Changes to a nanobody against a periplasmic heavy metal sensor

Target, the periplasmic heavy metal sensor of an Acidobacteriota bacterium: MARQFRWMLAAMVFAGAGHAVAQSRQSEQPQPPKENPQQSQPARDGRRDGSHDRRPWWKDPKDVAEIGLAPDQSTAIDAVFKAELAKILPLREAVNELERSLNETIRANTTDIAVFARQVQKIETKRAELNTMRTVMLYRMRRLLNADQNARFQAMVDRQRETDRRKQDAERRR

Starting nanobody, numbered sequentially rather than by an antibody scheme: EVQLVESGGGVVQPGGSLRLSCVASRIIFSDIWMAWYRQTPGNQRDWLATISDDSFEYYADSVKGRFTVSRDNAKNTVYLQMNSLRPEDTALYYCRDYDDDYWGQGTLVTVSS

Every structure and binding outcome here is a prediction drawn from a modelled interface, not a measurement.

Round 1. D31V + D100L replaces two acidic binder residues with hydrophobic ones. Asp31 in CDR1 grazes the target's Arg54 and Arg55, while Asp100 in CDR3 has no steady partner. The variant comes out far behind the starting design, the first baseline, in the prediction. It cannot be placed reliably on the target, so its contacts are unknown. Losing negative charge near target arginines may contribute, but the two changes cannot be separated.

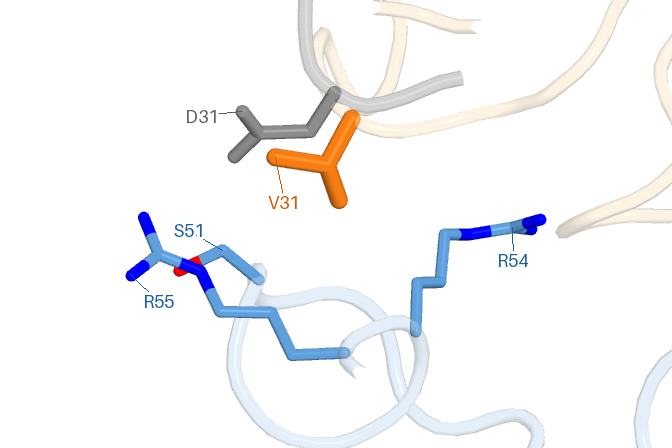
D31V overlaid on the baseline pose near target Ser51, Arg54 and Arg55, with the old side chain gray, the new one orange and target residues blue. The close-ups each come from a single predicted structure, whose polar contacts are dashed; the text goes by what most predictions agree on, which may be fewer bonds.

Round 2. Y59F + D100Y removes the hydroxyl from Tyr59 in CDR2, which brushes target Pro90, and puts a ring in place of the unpartnered Asp100. In the prediction this pair comes out behind the baseline. No dependable pose emerges. A bulky residue may fit poorly at binder position 100, though the missing hydroxyl could also matter.

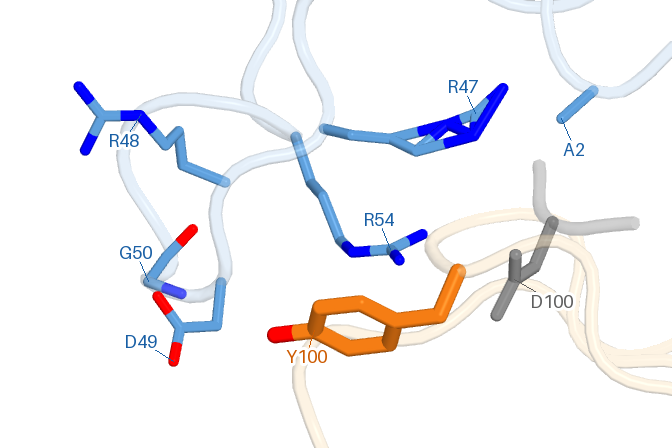
D100Y overlaid on the baseline pose, with target Ala2, Arg47, Arg48, Asp49 and Arg54.

Round 3. Y58A + Y98D exchanges two binder tyrosines for smaller residues. Tyr58 in CDR2 lies against the target's helical Leu85, Ala86 and Leu89, and Tyr98 in CDR3 against target Gln4, Phe5 and Leu89. The prediction puts the variant far behind. Its position on the target becomes uncertain, probably because neither a methyl group nor a short carboxylate can cover this nonpolar surface as a ring does.

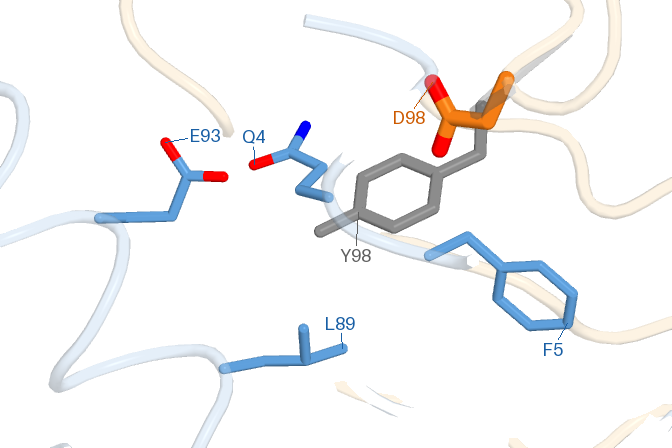
Y98D on the baseline pose, beside target Gln4, Phe5, Leu89 and Glu93.

Round 4. F56I + D101L alters Phe56 in CDR2, which rests on target Lys82, and Asp101 in CDR3, which just reaches target Arg3. This design comes out far behind in the prediction. The model finds no convincing placement. A flat ring can lie along a lysine's hydrocarbon stem in a way that branched isoleucine may not, although the lost acid could share responsibility.

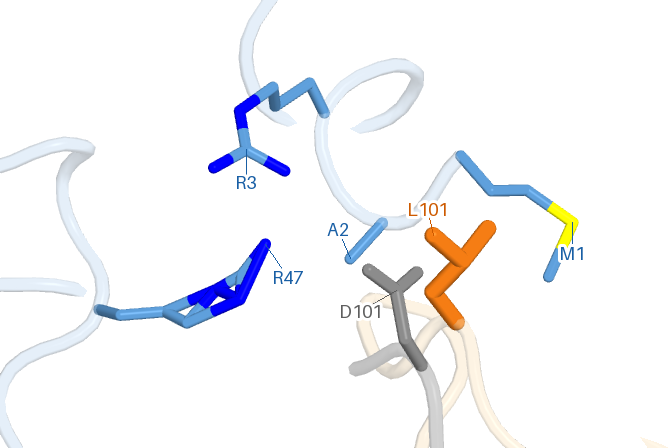
D101L on the baseline pose, near target Met1, Ala2, Arg3 and Arg47.

Round 5. R26F + D97L removes a charge of each sign. Arg26 in CDR1 has no lasting target contact, whereas Asp97 in CDR3 forms a salt bridge with target Arg54. The predicted result falls far behind the baseline. With no trustworthy pose, the cause remains open: leucine cannot keep the salt bridge, and either hydrophobic replacement might disturb its own loop.

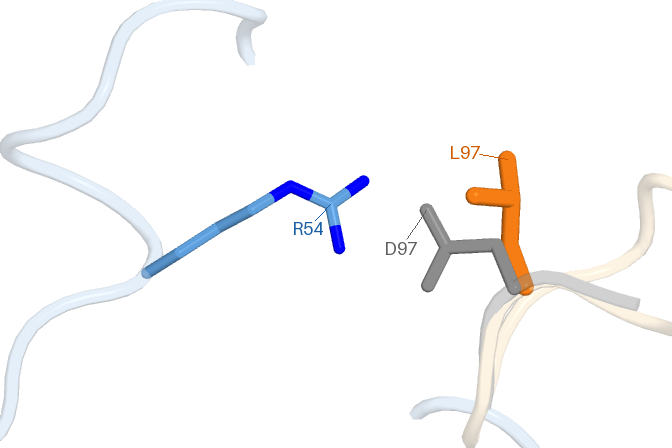
D97L overlaid on the baseline pose beside target Arg54.

Round 6. D54Q + D101K makes the binder more positive. Its Asp54, in CDR2, pairs with target Lys82 while sitting close to the like-charged target Asp78, and its Asp101 grazes target Arg3. The variant comes out far behind in the prediction and has no settled pose. Any relief from repulsion is perhaps outweighed by losing the ion pair, or by bringing a lysine toward the target's arginine.

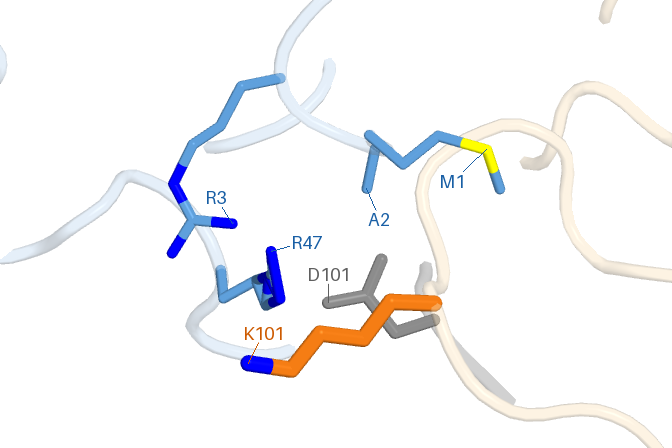
D101K on the baseline pose, with target Met1, Ala2, Arg3 and Arg47.

Round 7. D31R + D100S reverses the charge of binder Asp31, in light contact with target Arg54 and Arg55, and makes the unpartnered Asp100 small and neutral. The pair comes out ahead in the prediction and becomes the baseline. In a shifted pose, Arg31 lies against target Asp53 and forms a salt bridge with it, despite the nearby positive charge of target Arg55. Ser100 skims target Arg44. Elsewhere, the binder's framework Tyr37 gains a hydrogen bond to target Glu93, and its Trp33 leaves target Phe5. The new polar contacts plausibly explain the gain. Since the same two acids are removed in round 1, charge loss alone is unlikely to explain that result.

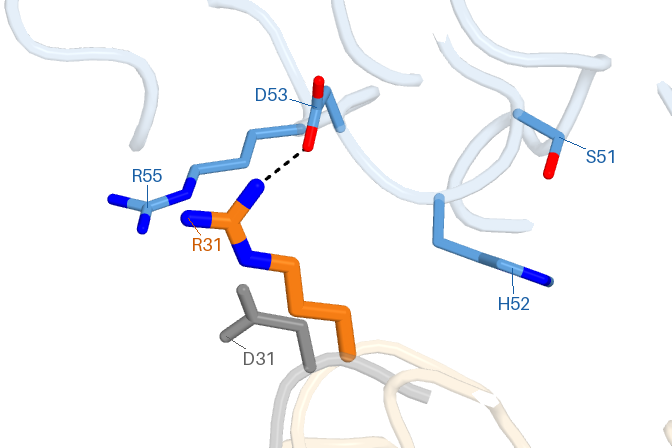
D31R among target Ser51, His52, Asp53 and Arg55.

Round 8. I32V + E57P shortens Ile32 in CDR1, which lightly meets target Arg44 and His52, and replaces Glu57 in CDR2, which has no regular partner. The prediction places this variant ahead, and both changes are carried forward. The pose moves again, but neither new residue holds a steady target contact, so the contacts do not explain the gain. Proline might steady the backbone between the binder's Phe56 and Tyr58.

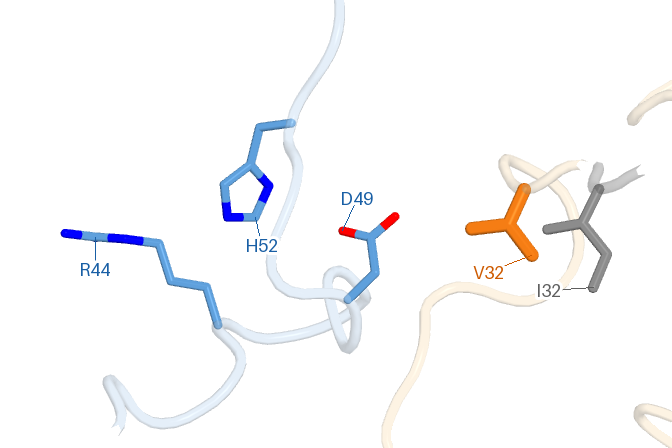
I32V with target Arg44, Asp49 and His52.

Round 9. I28D + S100N changes Ile28 in CDR1, which grazes target Asp49, and binder Ser100, now just touching target Ala2. This design comes out ahead in the prediction and takes over as the baseline. Asp28 has no steady partner, and Asn100 only brushes target Arg3 and Gln4. As the pose adjusts, however, binder Tyr37 settles against target Glu93. The benefit may therefore be indirect, and neither change can be credited alone.

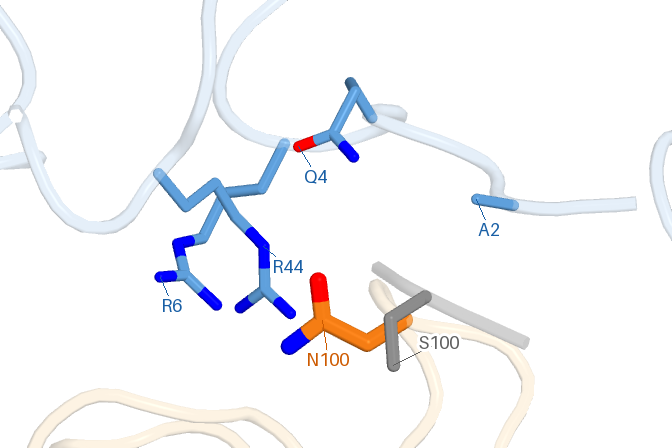
S100N near target Ala2, Gln4, Arg6 and Arg44.

Round 10. R31K + D101S keeps a positive charge in CDR1 and removes an acid from CDR3. By now binder Arg31 only skims target Arg6 and Asp53, and Asp101 just reaches target Met1. The variant comes out about level in the prediction, so the baseline stays. The pose shifts, and neither new residue keeps a target contact. Both positions seem peripheral in this design, which hints that the changes at binder positions 56 and 54 matter more in rounds 4 and 6.

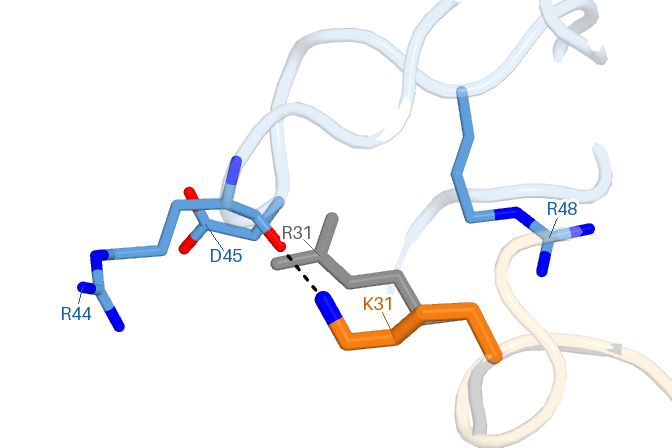
R31K with the old binder overlaid on the new pose, near target Arg44, Asp45 and Arg48.

Round 11. R31H + D54E replaces the lightly engaged Arg31 and lengthens binder Asp54, which now forms salt bridges with target Lys59 and Lys82 close to target Asp78. In the prediction, the pair comes out behind. His31 grazes target Arg54 in a shifted pose, while Glu54 keeps the bridges and no longer sits close to Asp78. These contacts do not account for the loss. The longer acid may fit less well, or the largely neutral histidine may give up a useful charge.

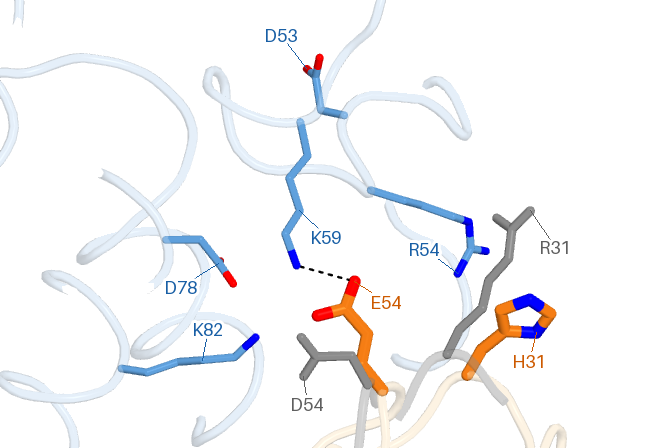
R31H + D54E with target Asp53, Arg54, Lys59, Asp78 and Lys82.

Round 12. D54Y + Y98K trades the binder's lysine-bridging acid for a ring, and a ring for a positive charge. In this baseline, Tyr98 rests on target Leu89 and Glu93 and hydrogen-bonds to the latter. The variant lands far behind in the prediction, with no reliable pose. Lysine could in principle pair with Glu93, but it would cover Leu89 poorly, and tyrosine at position 54 cannot keep the salt bridges.

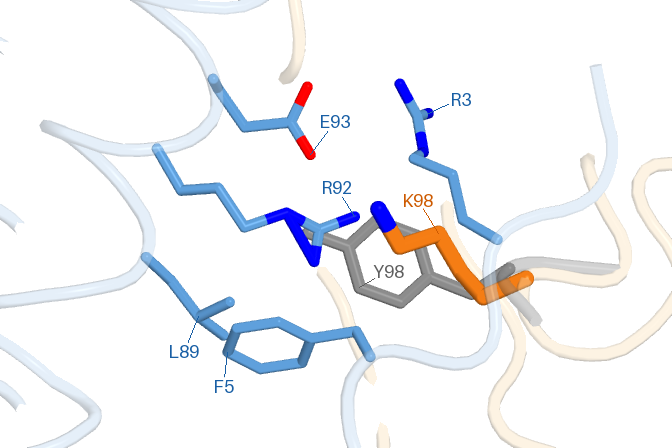
Y98K on the baseline pose, with target Arg3, Phe5, Leu89, Arg92 and Glu93.

Round 13. W33Y + Y58E shrinks Trp33 in CDR1, which lies against target Arg6 and Leu85, and puts an acid where binder Tyr58 covers target Leu85, Ala86 and Leu89. The prediction leaves this design far behind the baseline. Its placement is uncertain. A carboxylate against leucines is a likely cost, consistent with round 3, and the effect of the smaller ring at position 33 cannot be judged separately.

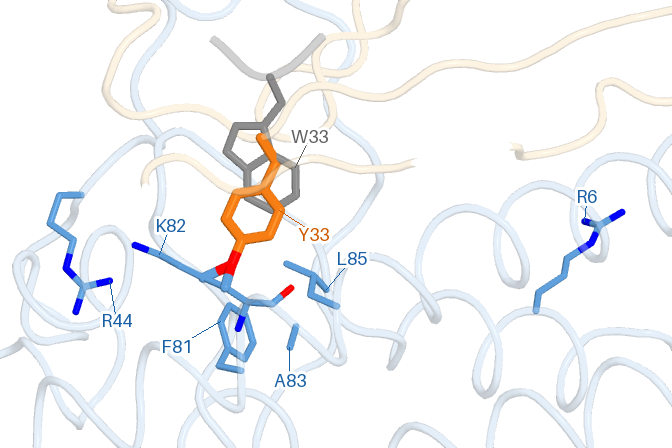
W33Y among target Arg6, Arg44, Phe81, Lys82 and Leu85.

Round 14. Y98E + D99N moves a negative charge one step along CDR3. Tyr98 contacts target Leu89 and Glu93, and Asp99 forms a salt bridge with target Arg6. Together the changes come out far behind in the prediction. No clear pose results. Glu98 would probably repel target Glu93 and leave Leu89 less covered, while neutral Asn99 cannot form an ion pair.

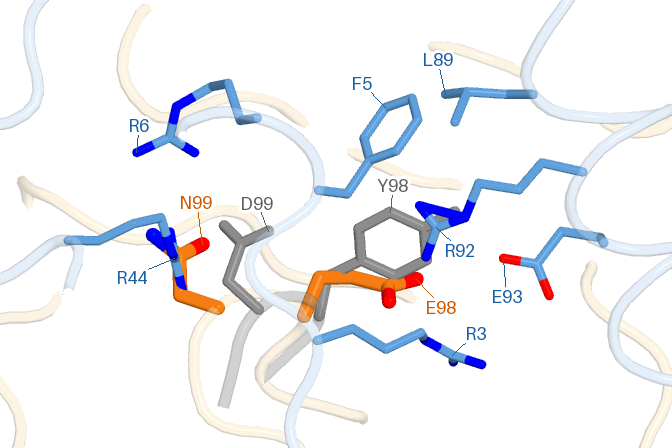
Y98E + D99N on the baseline pose, with target residues including Phe5, Arg6, Leu89 and Glu93.

Round 15. R96E + Y98E places two glutamates in CDR3, replacing Arg96, which brushes target Arg3, and Tyr98, the partner of target Leu89 and Glu93. The variant finishes far behind in the prediction and cannot be positioned with confidence. Every variant lacking Tyr98 has fared this way, whether the replacement is acidic or basic. That points to the tyrosine itself, although it is never changed alone.

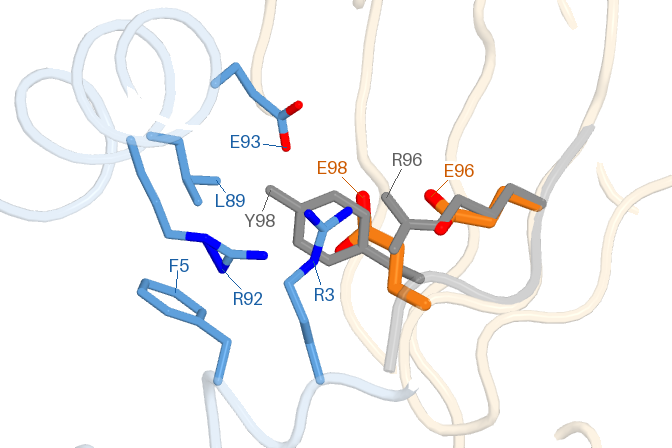
R96E + Y98E on the baseline pose, near target Arg3, Phe5, Leu89, Arg92 and Glu93.

Round 16. D54R + Y59N reverses the charge of binder Asp54, paired with target Lys59 and Lys82, and shrinks Tyr59, which just touches target Pro90. This pair comes out far behind in the prediction. The model offers no firm pose. An arginine beside the lysines would be expected to turn attraction into repulsion, and losing Tyr59 may also unsettle the binder's own structure.

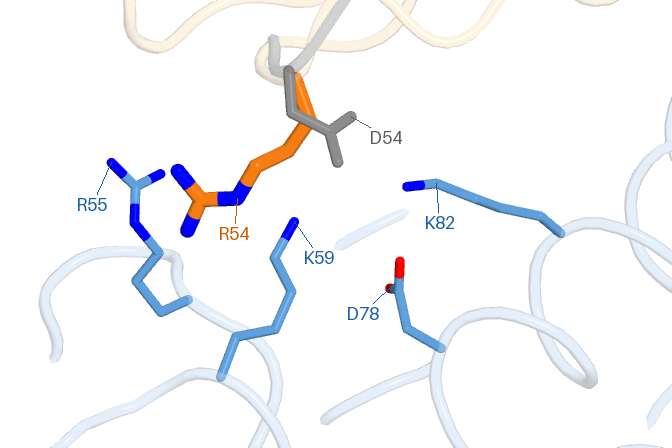
D54R on the baseline pose, with target Arg55, Lys59, Asp78 and Lys82.

Round 17. D54A + D97E trims the same bridging aspartate to a methyl group and lengthens binder Asp97, which no longer has a steady target partner. The prediction sets the variant far behind, without a dependable pose. Alanine adds neither bulk nor repulsion, so simply losing the salt bridges may be costly, though Glu97 could also alter the shape of CDR3.

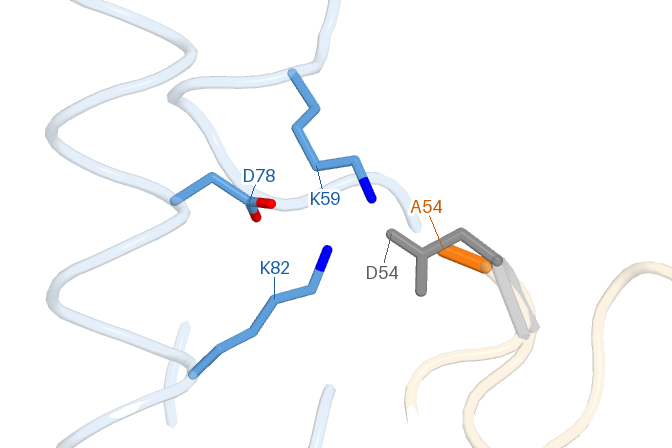
D54A on the baseline pose, beside target Lys59, Asp78 and Lys82.

Round 18. D53Y + R96E changes two lightly engaged binder residues: Asp53 in CDR2 grazes target Arg6, and Arg96 grazes target Arg3. The design comes out far behind in the prediction. In a shifted pose, Tyr53 lies against target Arg55 and Pro56, and Glu96 has no steady partner. Binder Asp99 gains close contact and a salt bridge with target Arg54, but Tyr98 no longer rests on target Glu93. The added contacts apparently fail to offset a poorer fit on the helix, or a disturbance of CDR3 by the charge reversal.

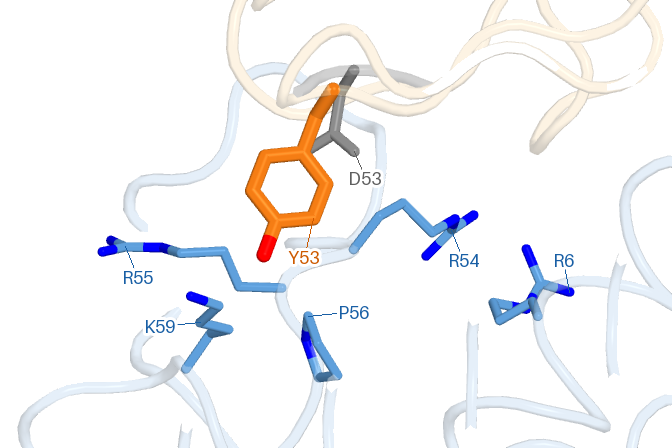
D53Y with target Arg6, Arg54, Arg55, Pro56 and Lys59.

The best design overall is the baseline from round 9, which carries I28D + D31R + I32V + E57P + D100N and comes out far ahead of the starting nanobody in the prediction.

Final sequence: EVQLVESGGGVVQPGGSLRLSCVASRIDFSRVWMAWYRQTPGNQRDWLATISDDSFPYYADSVKGRFTVSRDNAKNTVYLQMNSLRPEDTALYYCRDYDNDYWGQGTLVTVSS

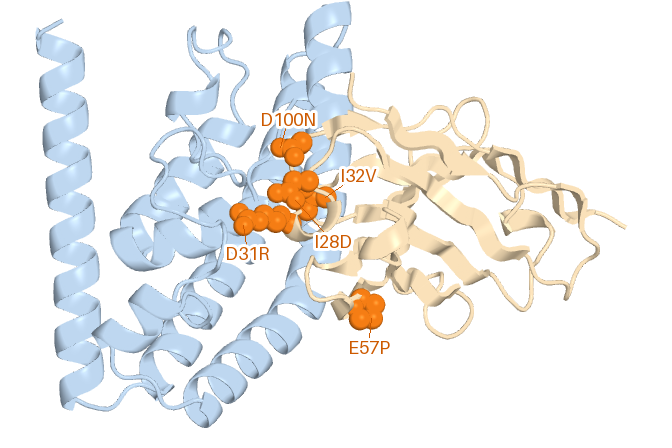
The whole final complex, with the target pale blue, the binder pale orange and side chains that differ from the start as orange spheres.

The predictions favor a binder that covers the target's helical surface with aromatic side chains. In the confidently modelled final interface, binder Trp33 meets target Arg6 and Leu85, Phe56 lies on target Lys82, and Tyr58 covers target Leu85, Ala86 and Leu89. Binder Tyr98 combines contact with target Leu89 and a hydrogen bond to target Glu93, a double role suited to tyrosine. The framework takes part as well: Trp47 spans target Leu89, Pro90 and Glu93, Tyr37 hydrogen-bonds to that same glutamate, and Gln44 rests on target Glu97.

Around this core, the predictions favor acids facing the target's basic residues. Binder Asp54 pairs with target Lys59 and Lys82, and binder Asp99 with target Arg6. Among the variants at position 54, the one that keeps the negative charge loses least. The predicted gains come from the margins, in designs with a positive residue at binder position 31, a small polar one at 100, and Asp28, Val32 and Pro57, perhaps through their effect on loop shape and pose.

The predictions disfavor small or charged replacements for binder Tyr58 and Tyr98, and neutral or positive ones for Asp54. Variants that alter Trp33, Phe56, Tyr59, Arg96, Asp97 or Asp99, or put a bulky residue at position 100, also fall behind. Because every change is tested with a partner, each preference is an inference. Taken together, the predictions favor keeping the aromatic core and its flanking salt bridges while varying the residues at the edge.